Antibody mutations against a PadR transcription regulator

The target is the transcription regulator PadR N-terminal domain-containing protein from Actinomycetes, whose residues appear without a prefix: MTATKLLILASLRELGSAHGYQIRRDLQHRGVDVWANIQQGSIYHALGKLHRDGLVREAPTTKGPSRGPARTEYAITAAGRTAFVDYLEQALSSYGGDISETIAGVGLMTELPRRRVIELLSQRVDGLTTWRSQVVDVYEASDEDWLHHVEAIRLWARTADSAIDWTTDLIHRLEQGDYVMAGEEAEEADGGERTDDR

The starting antibody Fv has heavy (H:) and light (L:) chains, each numbered sequentially: VH: QVKLVESGGGVVQPGRSLRLSCEASGFTFSDYDDHWVRQAPGKGLEWVAVIEGDEPIEYYADSVKGRFTISRDNSKNTVFMQMDSLRAEDTAVYYCHRERFHPLTYTDYWGQGTLVTVSS VL: DIQMTQSPSTLSASVGDRVTITCRASQFIKKFLAWYQQKPGKAPKLLIYKASNLESGVPSRFSGSGSETHFTLTISSLQPDDVATYYCQEELSIPATFGQGTKVEIK

The predicted pose of the binder on its target:
């Protein structure tokens, strides 16, 4: 699951190094178990996979025997930093995955430049629009009596329309200058303020 | 009503063992993290150990590692701490502390504490 | 291990005074900091979690602020019931370190 891997890499980017306990608590405080259905076991499993793939590395923290992946301290690698950007871009442009991937991507979108996020979300809109048209067109061109199965198509199409509308609204908010994106400073919002932290 | 009750404290000689229990009642979920926290007489709070709720991985303070063992029996809703090779510096009130880091159902509960005195 | 340094160790103030207690972490902990109140012979009671979230049933005169490594607990108007020892605790790491405590007294 890319949402779990994306969030683990995000946590390690922010913390520098951490053991599984710290990563789990950080992800839980982001609300992933509420909106993303990400369980503790999934976090430790994904952390192990990221390690096997060279995206994180083990770092020494204590002497003595480890009691599993949650106790081992990890740090993100250079390959892991590249993968974070790739996974974040996939999450923002994806239209066929679990909604949790999009939610994770949106929660991290300020890590990318404003123009890049708008491009990725526009790709998402284009993908959803094309996919909706292809599915609906095949259904409407059929002579078959779909009976109650038409309700599954109707539900899917309505879901796709909602995703298109929401994504389009987010693009508009970004174009209006909402939020502080990568490479931008938290300016005095109304102008005339002195140079402060954000 | 939600409640944690510790037991098993007492007076023992150095080198001996004790087993503390923390019985939980009235809790709705099963994915709590359970901690032991101790307080020496007239001193501050010291974290001792934790056992995770879902996959029960255990962590210990360096001062007790290798001597203390935390465990949990979910069928009895009870957390244990086996304390071996006790030392005078282990003299403290031991609190059971149960928490759940869920953004909608954040939980933080403490027992009343049980006193452990290690003296010759 | 992350060290938590509280200041001051003892604080005397009058009823109605604004009281501020600080806690500094030796490493970055984001907002993962809890504040506890403890009265003699009692277990600690959670006041604030994640640096600024007021626990249910805690009077609104208590507030928390800060992030990263520097945190404060504020009592806007000290009451007699607030005489206690206050502890900060880091909530992210292992060991989950407590500050040494701040004893608050009424003058």
């Amino acid at each position: 699951m890319t949402a779990t891997k994306l969030l683990i890499l995000a946590s390690l980017r922010e913390l520098g190094s951490a053991h599984g306990y710290q990563i789990r608590r950080d992800l839980q405080h982001r609300g992933v178990d509420v909106w993303a259905n990400i369980q503790q076991g999934s976090i430790y499993h994904a952390l192990g996979k990221l390690h096997r793939d060279g995206l994180v590395r083990e770092a020494p923290t204590t002497k003595g025997p480890s009691r599993g992946p949650a106790r081992t301290e990890y740090a993100i690698t250079a390959a892991g930093r590249t993968a974070f950007v790739d996974y974040l871009e996939q999450a923002l442009s994806s239209y066929g995955g679990d909604i949790s991937e999009t939610i994770a991507g949106v929660g991290l979108m300020t890590e990318l430049p404003r123009r890049r996020v708008i491009e990725l979300l526009s790709q998402r809109v284009d993908g959803l629009t094309t996919w909706r048209s292809q599915v609906v067109d095949v259904y409407e061109a059929s002579d078959e009596d779909w009976l109650h199965h038409v309700e599954a198509i109707r539900l899917w199409a309505r879901t796709a329309d909602s995703a298109i509308d929401w994504t389009t609204d987010l693009i508009h908010r970004l174009e209006q200058g909402d939020y502080v994106m990568a490479g931008e400073e938290a300016e005095e919002a109304d102008g005339g303020e002195r140079t402060d932290d954000r | 009503q939600v409640k944690l009750v510790e037991s098993g404290g007492g007076v023992v000689q150095p080198g001996r063992s004790l087993r503390l229990s923390c019985e939980a009642s009235g809790f709705t979920f099963s994915d709590y993290d359970d901690h032991w926290v101790r307080q020496a007489p007239g001193k501050g709070l010291e974290w001792v150990a934790v056992i995770e709720g879902d996959e029960p991985i255990e962590y210990y303070a360096d001062s007790v590692k290798g001597r203390f063992t935390i465990s949990r029996d979910n069928s009895k809703n009870t957390v244990f701490m086996q304390m071996d090779s006790l030392r005078a510096e282990d003299t403290a009130v031991y609190y059971c502390h149960r928490e759940r880091f869920h953004p909608l159902t954040y939980t933080d509960y403490w027992g009343q504490g049980t006193l452990v005195t290690v003296s010759s | 291990d992350i060290q938590m340094t509280q200041s001051p160790s003892t604080l005397s103030a009058s009823v109605g005074d604004r009281v501020t207690i600080t806690c500094r972490a030796s490493q970055f902990i984001k907002k993962f900091l809890a504040w506890y109140q403890q009265k003699p012979g009692k277990a600690p009671k959670l006041l604030i979690y994640k640096a600024s979230n007021l626990e249910s049933g805690v009077p609104s005169r208590f507030s928390g602020s800060g992030s990263e490594t520097h945190f404060t607990l504020t009592i806007s108007s000290l009451q007699p019931d607030d005489v206690a020892t206050y502890y900060c605790q880091e909530e992210l790491s292992i060991p989950a370190t407590f500050g040494q405590g701040t004893k608050v007294e009424i003058k």

Every structure here is modeled, and every binding outcome is a prediction rather than a measurement.

Problem: In which direction do H:E99→M, L:F32→A, L:L92→Y and L:I94→F push predicted binding?

Solution: Sharply downward. In the parent, the best design so far, H:E99 of CDR-H3 forms a salt bridge with R25, while L:F32 rests against H29, L:L92 against Q22, and L:I94 against H19 and Y21. Methionine cannot supply that charge, but the mutant cannot be placed reliably, so the cause stays open.

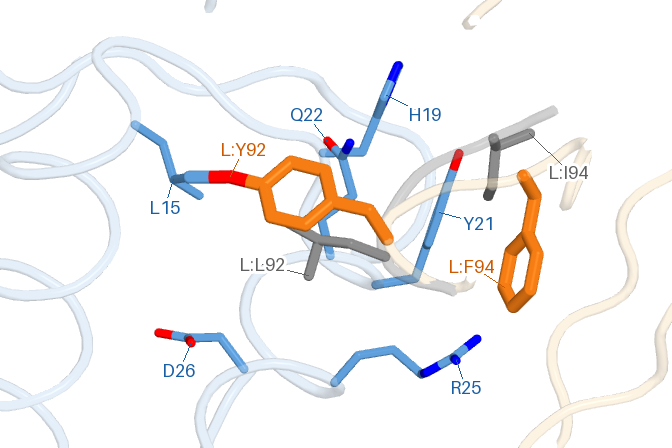
L:L92→Y and L:I94→F near Y21 and Q22, with old side chains gray, new ones orange and target residues blue. Throughout, dashed lines are the polar contacts of just the one model drawn; the text follows the consensus of the predictions, so the two can differ.

Problem: Are H:G53→Y, H:E99→Q, H:L104→F and L:L92→S likely to hurt the interaction?

Solution: Yes, they likely hurt it badly. H:G53 and H:L104 only graze Q40 and V34, and L:L92 lies against Q22. Losing the H:E99 charge opposite R25 is again a suspect, though no dependable model confirms it.

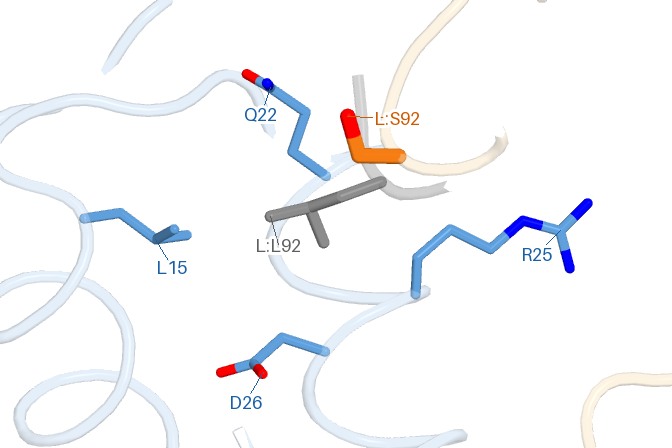
L:L92→S near Q22 and R25.

Problem: Say whether H:E52→S and H:G53→A, in CDR-H2, raise predicted binding.

Solution: They don't; they lower it. Serine keeps contact with Y21 but gives up the glutamate's salt bridge to R24 and hydrogen bond to Y44, probably leaving this spot underfilled. Alanine makes no lasting contact.

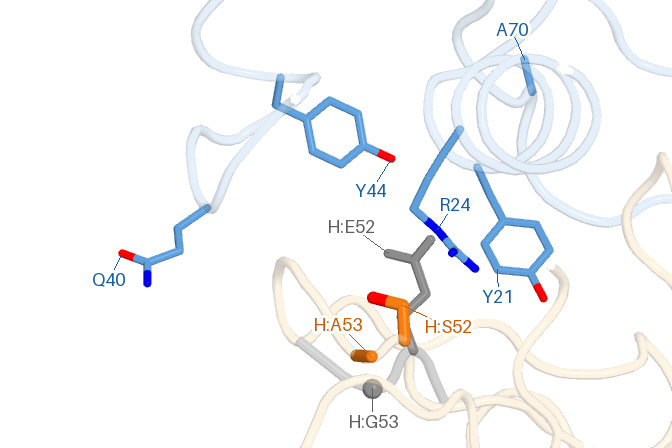
H:E52→S and H:G53→A near Y21, R24 and Y44.

Problem: Which way do H:D33→M and L:F28→I move predicted binding?

Solution: Far downward. H:D33 of CDR-H1 pairs with both R24 and R25, and L:F28 of CDR-L1 covers E14 and L15. The mutant's position is uncertain, but stripping an acid from between arginines is plausibly costly.

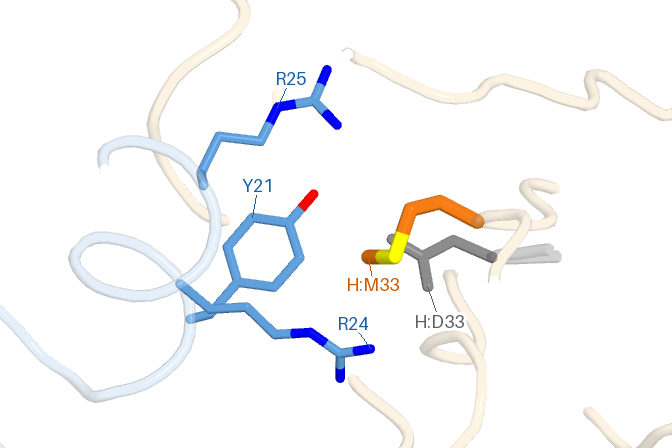
H:D33→M near R24 and R25.

Problem: Could you tell me whether H:E55→Q and L:S93→L are likely to hurt the interaction?

Solution: Yes, they likely do. Glutamine keeps the G41 contact and adds Y44. Leucine in CDR-L3 still touches Q22 but cannot make serine's hydrogen bond to it, which may explain the drop.

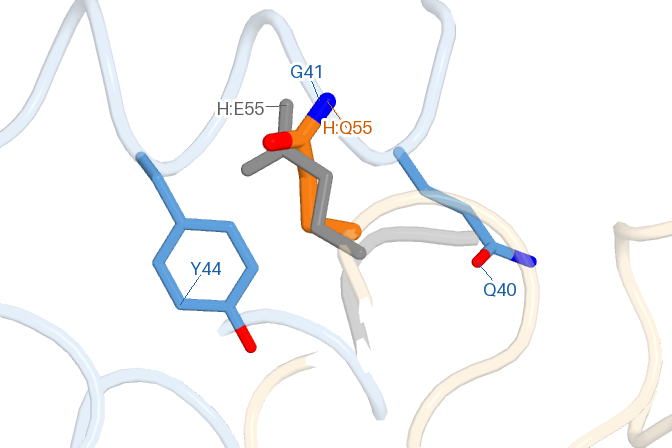
H:E55→Q near G41 and Y44.

Problem: Say whether H:G53→Y, H:F101→Y, L:I94→V and L:A96→Q raise predicted binding.

Solution: They do, and this design becomes the parent. H:Y101 adds Q28 to phenylalanine's contacts with R25 and H29. L:Q96 hydrogen-bonds to Y21, where alanine had no stable contact. L:V94 lets go of H19, keeps Y21 and gains a backbone hydrogen bond to R71, while H:Y53 only brushes the target. The added hydrogen bonds may help, but no mutation is tested alone.

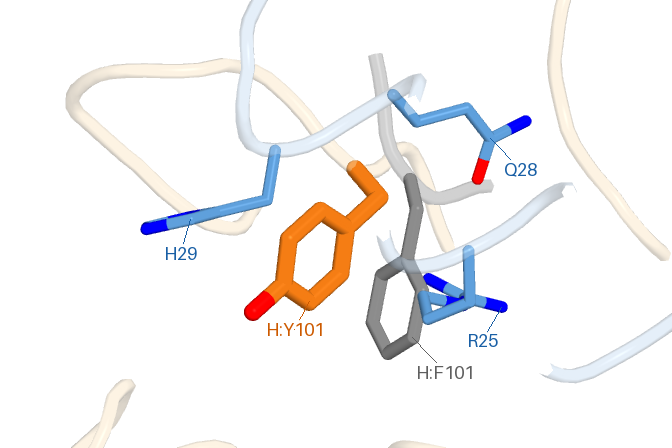
H:F101→Y near R25, Q28 and H29.

Problem: In which direction do H:Y59→K and L:P95→R push predicted binding?

Solution: Steeply downward. In this parent H:Y59 has no consistent contact and L:P95 just grazes R71. New positive charges might repel R71, and losing proline might loosen CDR-L3, but the model is too uncertain to tell.

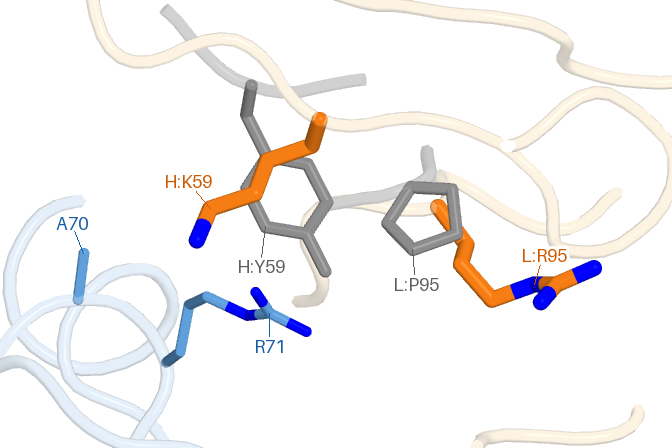
H:Y59→K and L:P95→R near A70 and R71.

Problem: Are H:H102→T and H:P103→R, in CDR-H3, likely to hurt the interaction?

Solution: No, they should actually help, and both carry forward. Threonine settles against target D33, where histidine only skimmed Q28 and V34. Arginine keeps proline's G31 contact, trades V34 for R30, forms a salt bridge with D197 and makes a backbone hydrogen bond with Q28. Proline lacks a backbone NH, so replacing it may enable that bond.

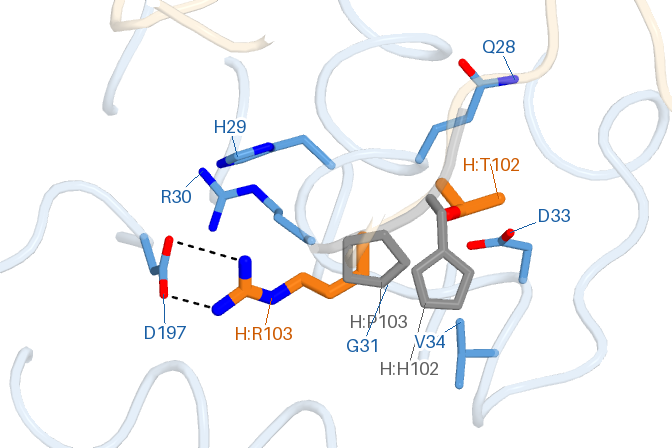
H:H102→T and H:P103→R near Q28, G31, D33 and D197.

Problem: Say whether H:D33→S and L:K30→R raise predicted binding.

Solution: They don't; they lower it greatly. Serine loses the salt bridges to R24 and R25. Arginine preserves lysine's bridges to E14 and D26 but loses its close fit against E14 and L15 and its hydrogen bond to the R198 backbone. Suspicion again falls on the missing H:D33 charge.

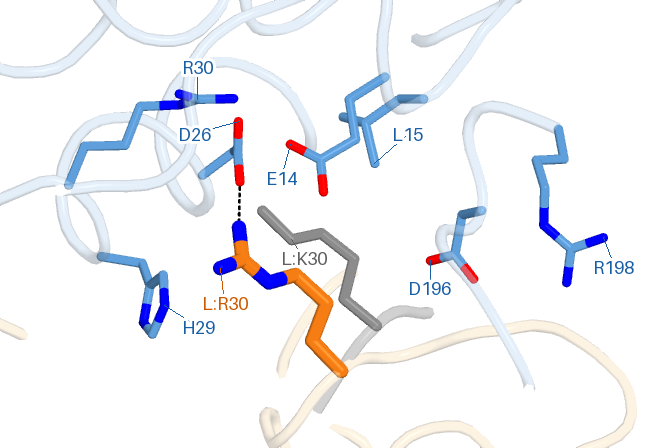
L:K30→R near E14, L15 and D26.

Problem: Where do H:E55→S, H:Y59→T, L:F28→L and L:F32→R take predicted binding?

Solution: Far downward. In the parent, H:E55 touches G41, H:Y59 meets Y21 and Y44, L:F28 covers E14 and L15, and L:F32 spans R25, D26 and H29. Removing these aromatic rings may cost too much contact surface, though no trustworthy complex emerges.

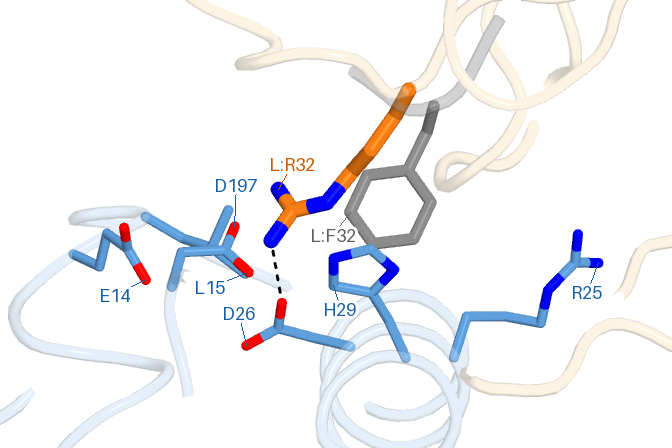
L:F32→R near R25, D26 and H29.

Problem: Could you tell me whether H:Y101→L and L:L92→E are likely to hurt the interaction?

Solution: Yes, a large loss is predicted. Leucine keeps tyrosine's neighbors but not its hydrogen bond to H29. L:E92 bonds to H29 instead, abandoning Q22 and R25, and L:F32 also leaves R25. New hydrogen bonds from CDR-H2 to Q40 apparently cannot replace the lost packing.

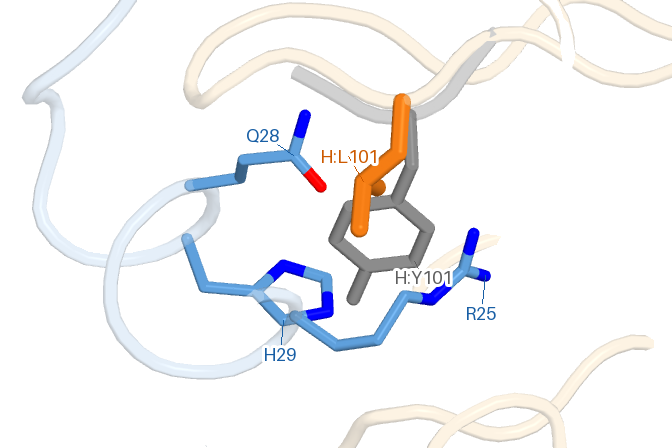
H:Y101→L near R25, Q28 and H29.

Problem: Say whether H:E52→L and L:E91→I raise predicted binding.

Solution: They do, giving a new parent. Leucine sits against Y21 and R24 without glutamate's salt bridge or its hydrogen bond to Y44. L:I91 keeps the backbone bond to R25, and L:S93 regains a hydrogen bond to Q22. Set beside round 3, this suggests that filling position H:52 matters more than charge, though either mutation could drive the gain.

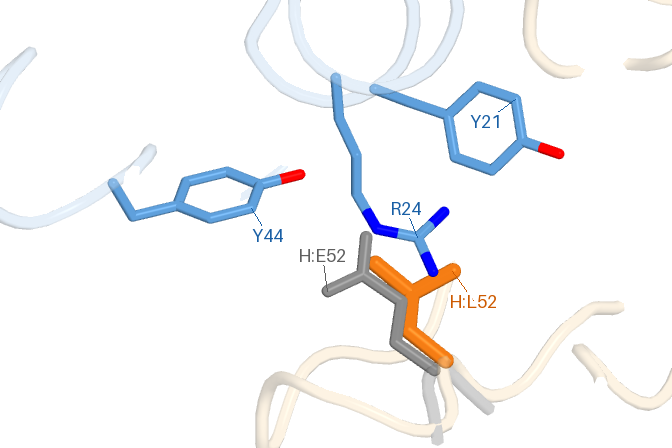
H:E52→L near Y21, R24 and Y44.

Problem: In which direction do L:L92→F and L:Q96→L push predicted binding?

Solution: Nowhere much, so the parent stays. Phenylalanine adds L15 to the Q22 and R25 contacts, leucine swaps the Y21 hydrogen bond for nonpolar contact, and H:D33 loses its bridge to R25. Gains and losses may cancel.

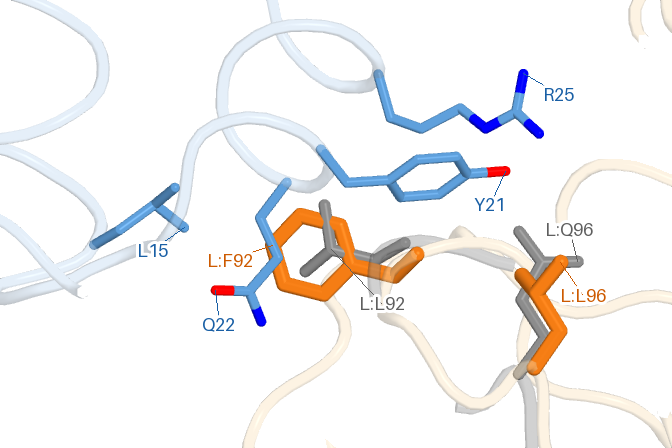
L:L92→F and L:Q96→L near L15, Y21 and Q22.

Problem: Are H:V50→P, H:L52→Y, H:D54→F and L:L92→I likely to hurt the interaction?

Solution: Yes, they likely do. Position H:50 has no lasting contact either way. H:Y52 keeps Y21 but loses R24, and H:F54 keeps Q40 but forfeits aspartate's R24 salt bridge, although H:E55 picks one up. Isoleucine only skims Q22 and R25, hinting that side-chain shape matters there.

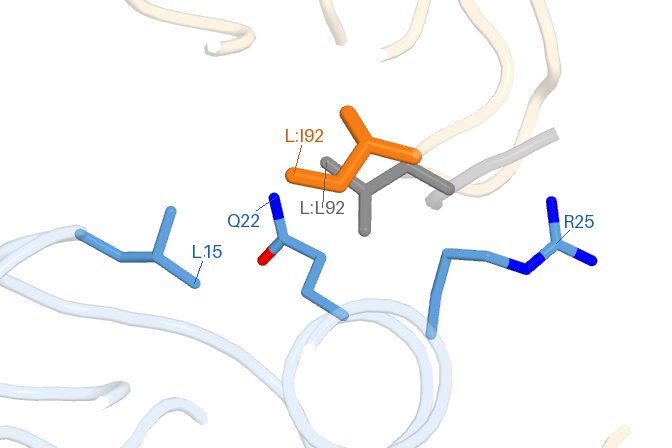
L:L92→I near Q22 and R25.

Problem: Say whether H:I57→M and L:F32→N raise predicted binding.

Solution: They don't; they lower it. Methionine keeps Y44 and adds A70, but asparagine loses the ring's hold on R25, D26 and H29, which is the likelier cause.

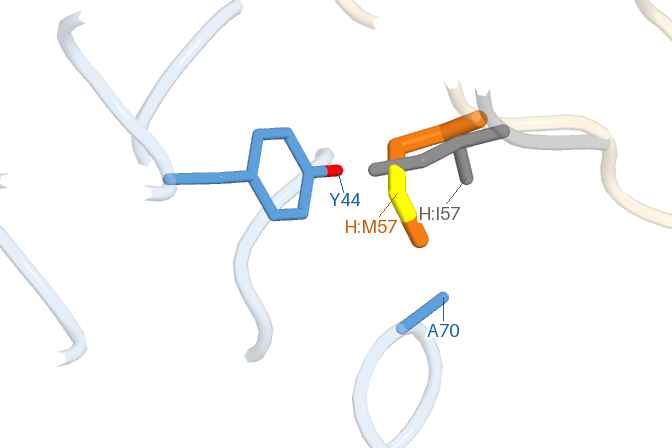
H:I57→M near Y44 and A70.

Problem: Which way do H:D54→Q and H:I57→L move predicted binding?

Solution: It stays about level, and the parent is kept. Glutamine exchanges the R24 salt bridge for a hydrogen bond to the Q40 backbone, while leucine meets Y44 as isoleucine does. This acid seems replaceable.

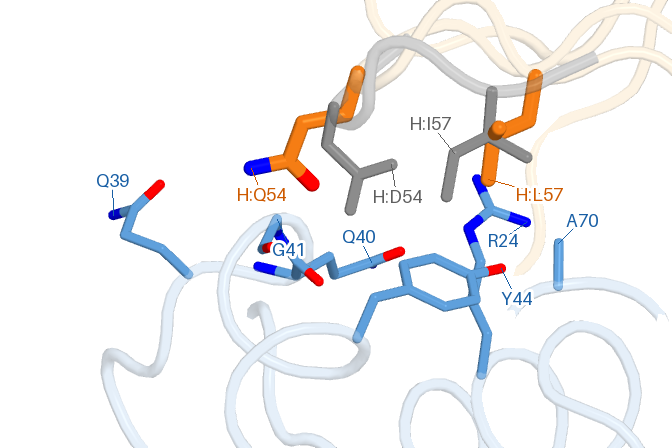
H:D54→Q and H:I57→L near R24, Q40 and Y44.

Problem: Are H:E55→W, L:F28→Y, L:F32→Y and L:V94→S likely to hurt the interaction?

Solution: Yes, they likely do. Tryptophan leaves G41 and spreads over G20, R24, I43 and Y44. L:Y28 and L:Y32 add hydrogen bonds to E14 and D26, and L:S94 adds backbone bonds to H19 and R71. However, H:I57 and H:Y59 lose their contact and hydrogen bond with Y44, and L:S93 its bond to H19. Tryptophan may crowd its neighbors, but the contacts do not settle the cause.

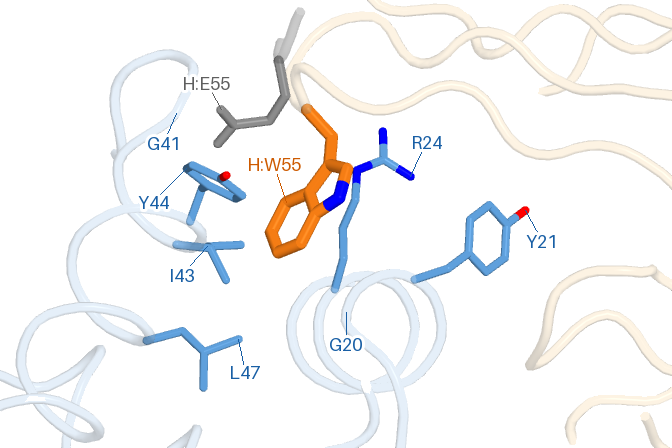
H:E55→W near G20, R24, I43 and Y44.

The best design comes from round 12 and carries H:E52→L, H:G53→Y, H:F101→Y, H:H102→T, H:P103→R, L:E91→I, L:I94→V and L:A96→Q. It is predicted to bind far better than the start, with moderate confidence in the modeled interface.

Its sequence is: VH: QVKLVESGGGVVQPGRSLRLSCEASGFTFSDYDDHWVRQAPGKGLEWVAVILYDEPIEYYADSVKGRFTISRDNSKNTVFMQMDSLRAEDTAVYYCHRERYTRLTYTDYWGQGTLVTVSS VL: DIQMTQSPSTLSASVGDRVTITCRASQFIKKFLAWYQQKPGKAPKLLIYKASNLESGVPSRFSGSGSETHFTLTISSLQPDDVATYYCQEILSVPQTFGQGTKVEIK

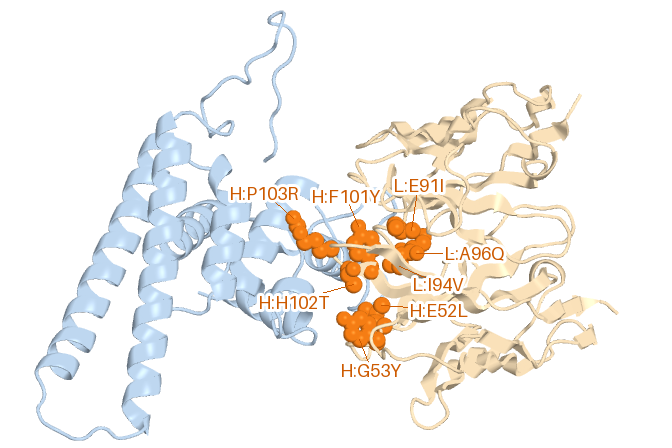
The final complex, with target pale blue, binder pale orange and mutated side chains as orange spheres.

The predictions favor acids at H:33 and H:99 facing the target's helical R24 and R25, and lysine at L:30 beside E14 and D26. They favor aromatic rings at L:28 over E14 and L15, at L:32 and H:101 along R25 and H29, and at H:59 by Y21 and Y44. Medium-sized nonpolar side chains suit H:52, H:57 and L:94 around Y21 and Y44. Leucine, or perhaps phenylalanine, suits L:92, with serine at L:93 bonding to Q22. Threonine and arginine at H:102 and H:103 suit the stretch from Q28 to target D33.

The predictions disfavor neutralizing H:D33 or H:E99, removing those rings, and adding positive charge near R71. Because every round combines mutations, these preferences remain inferences.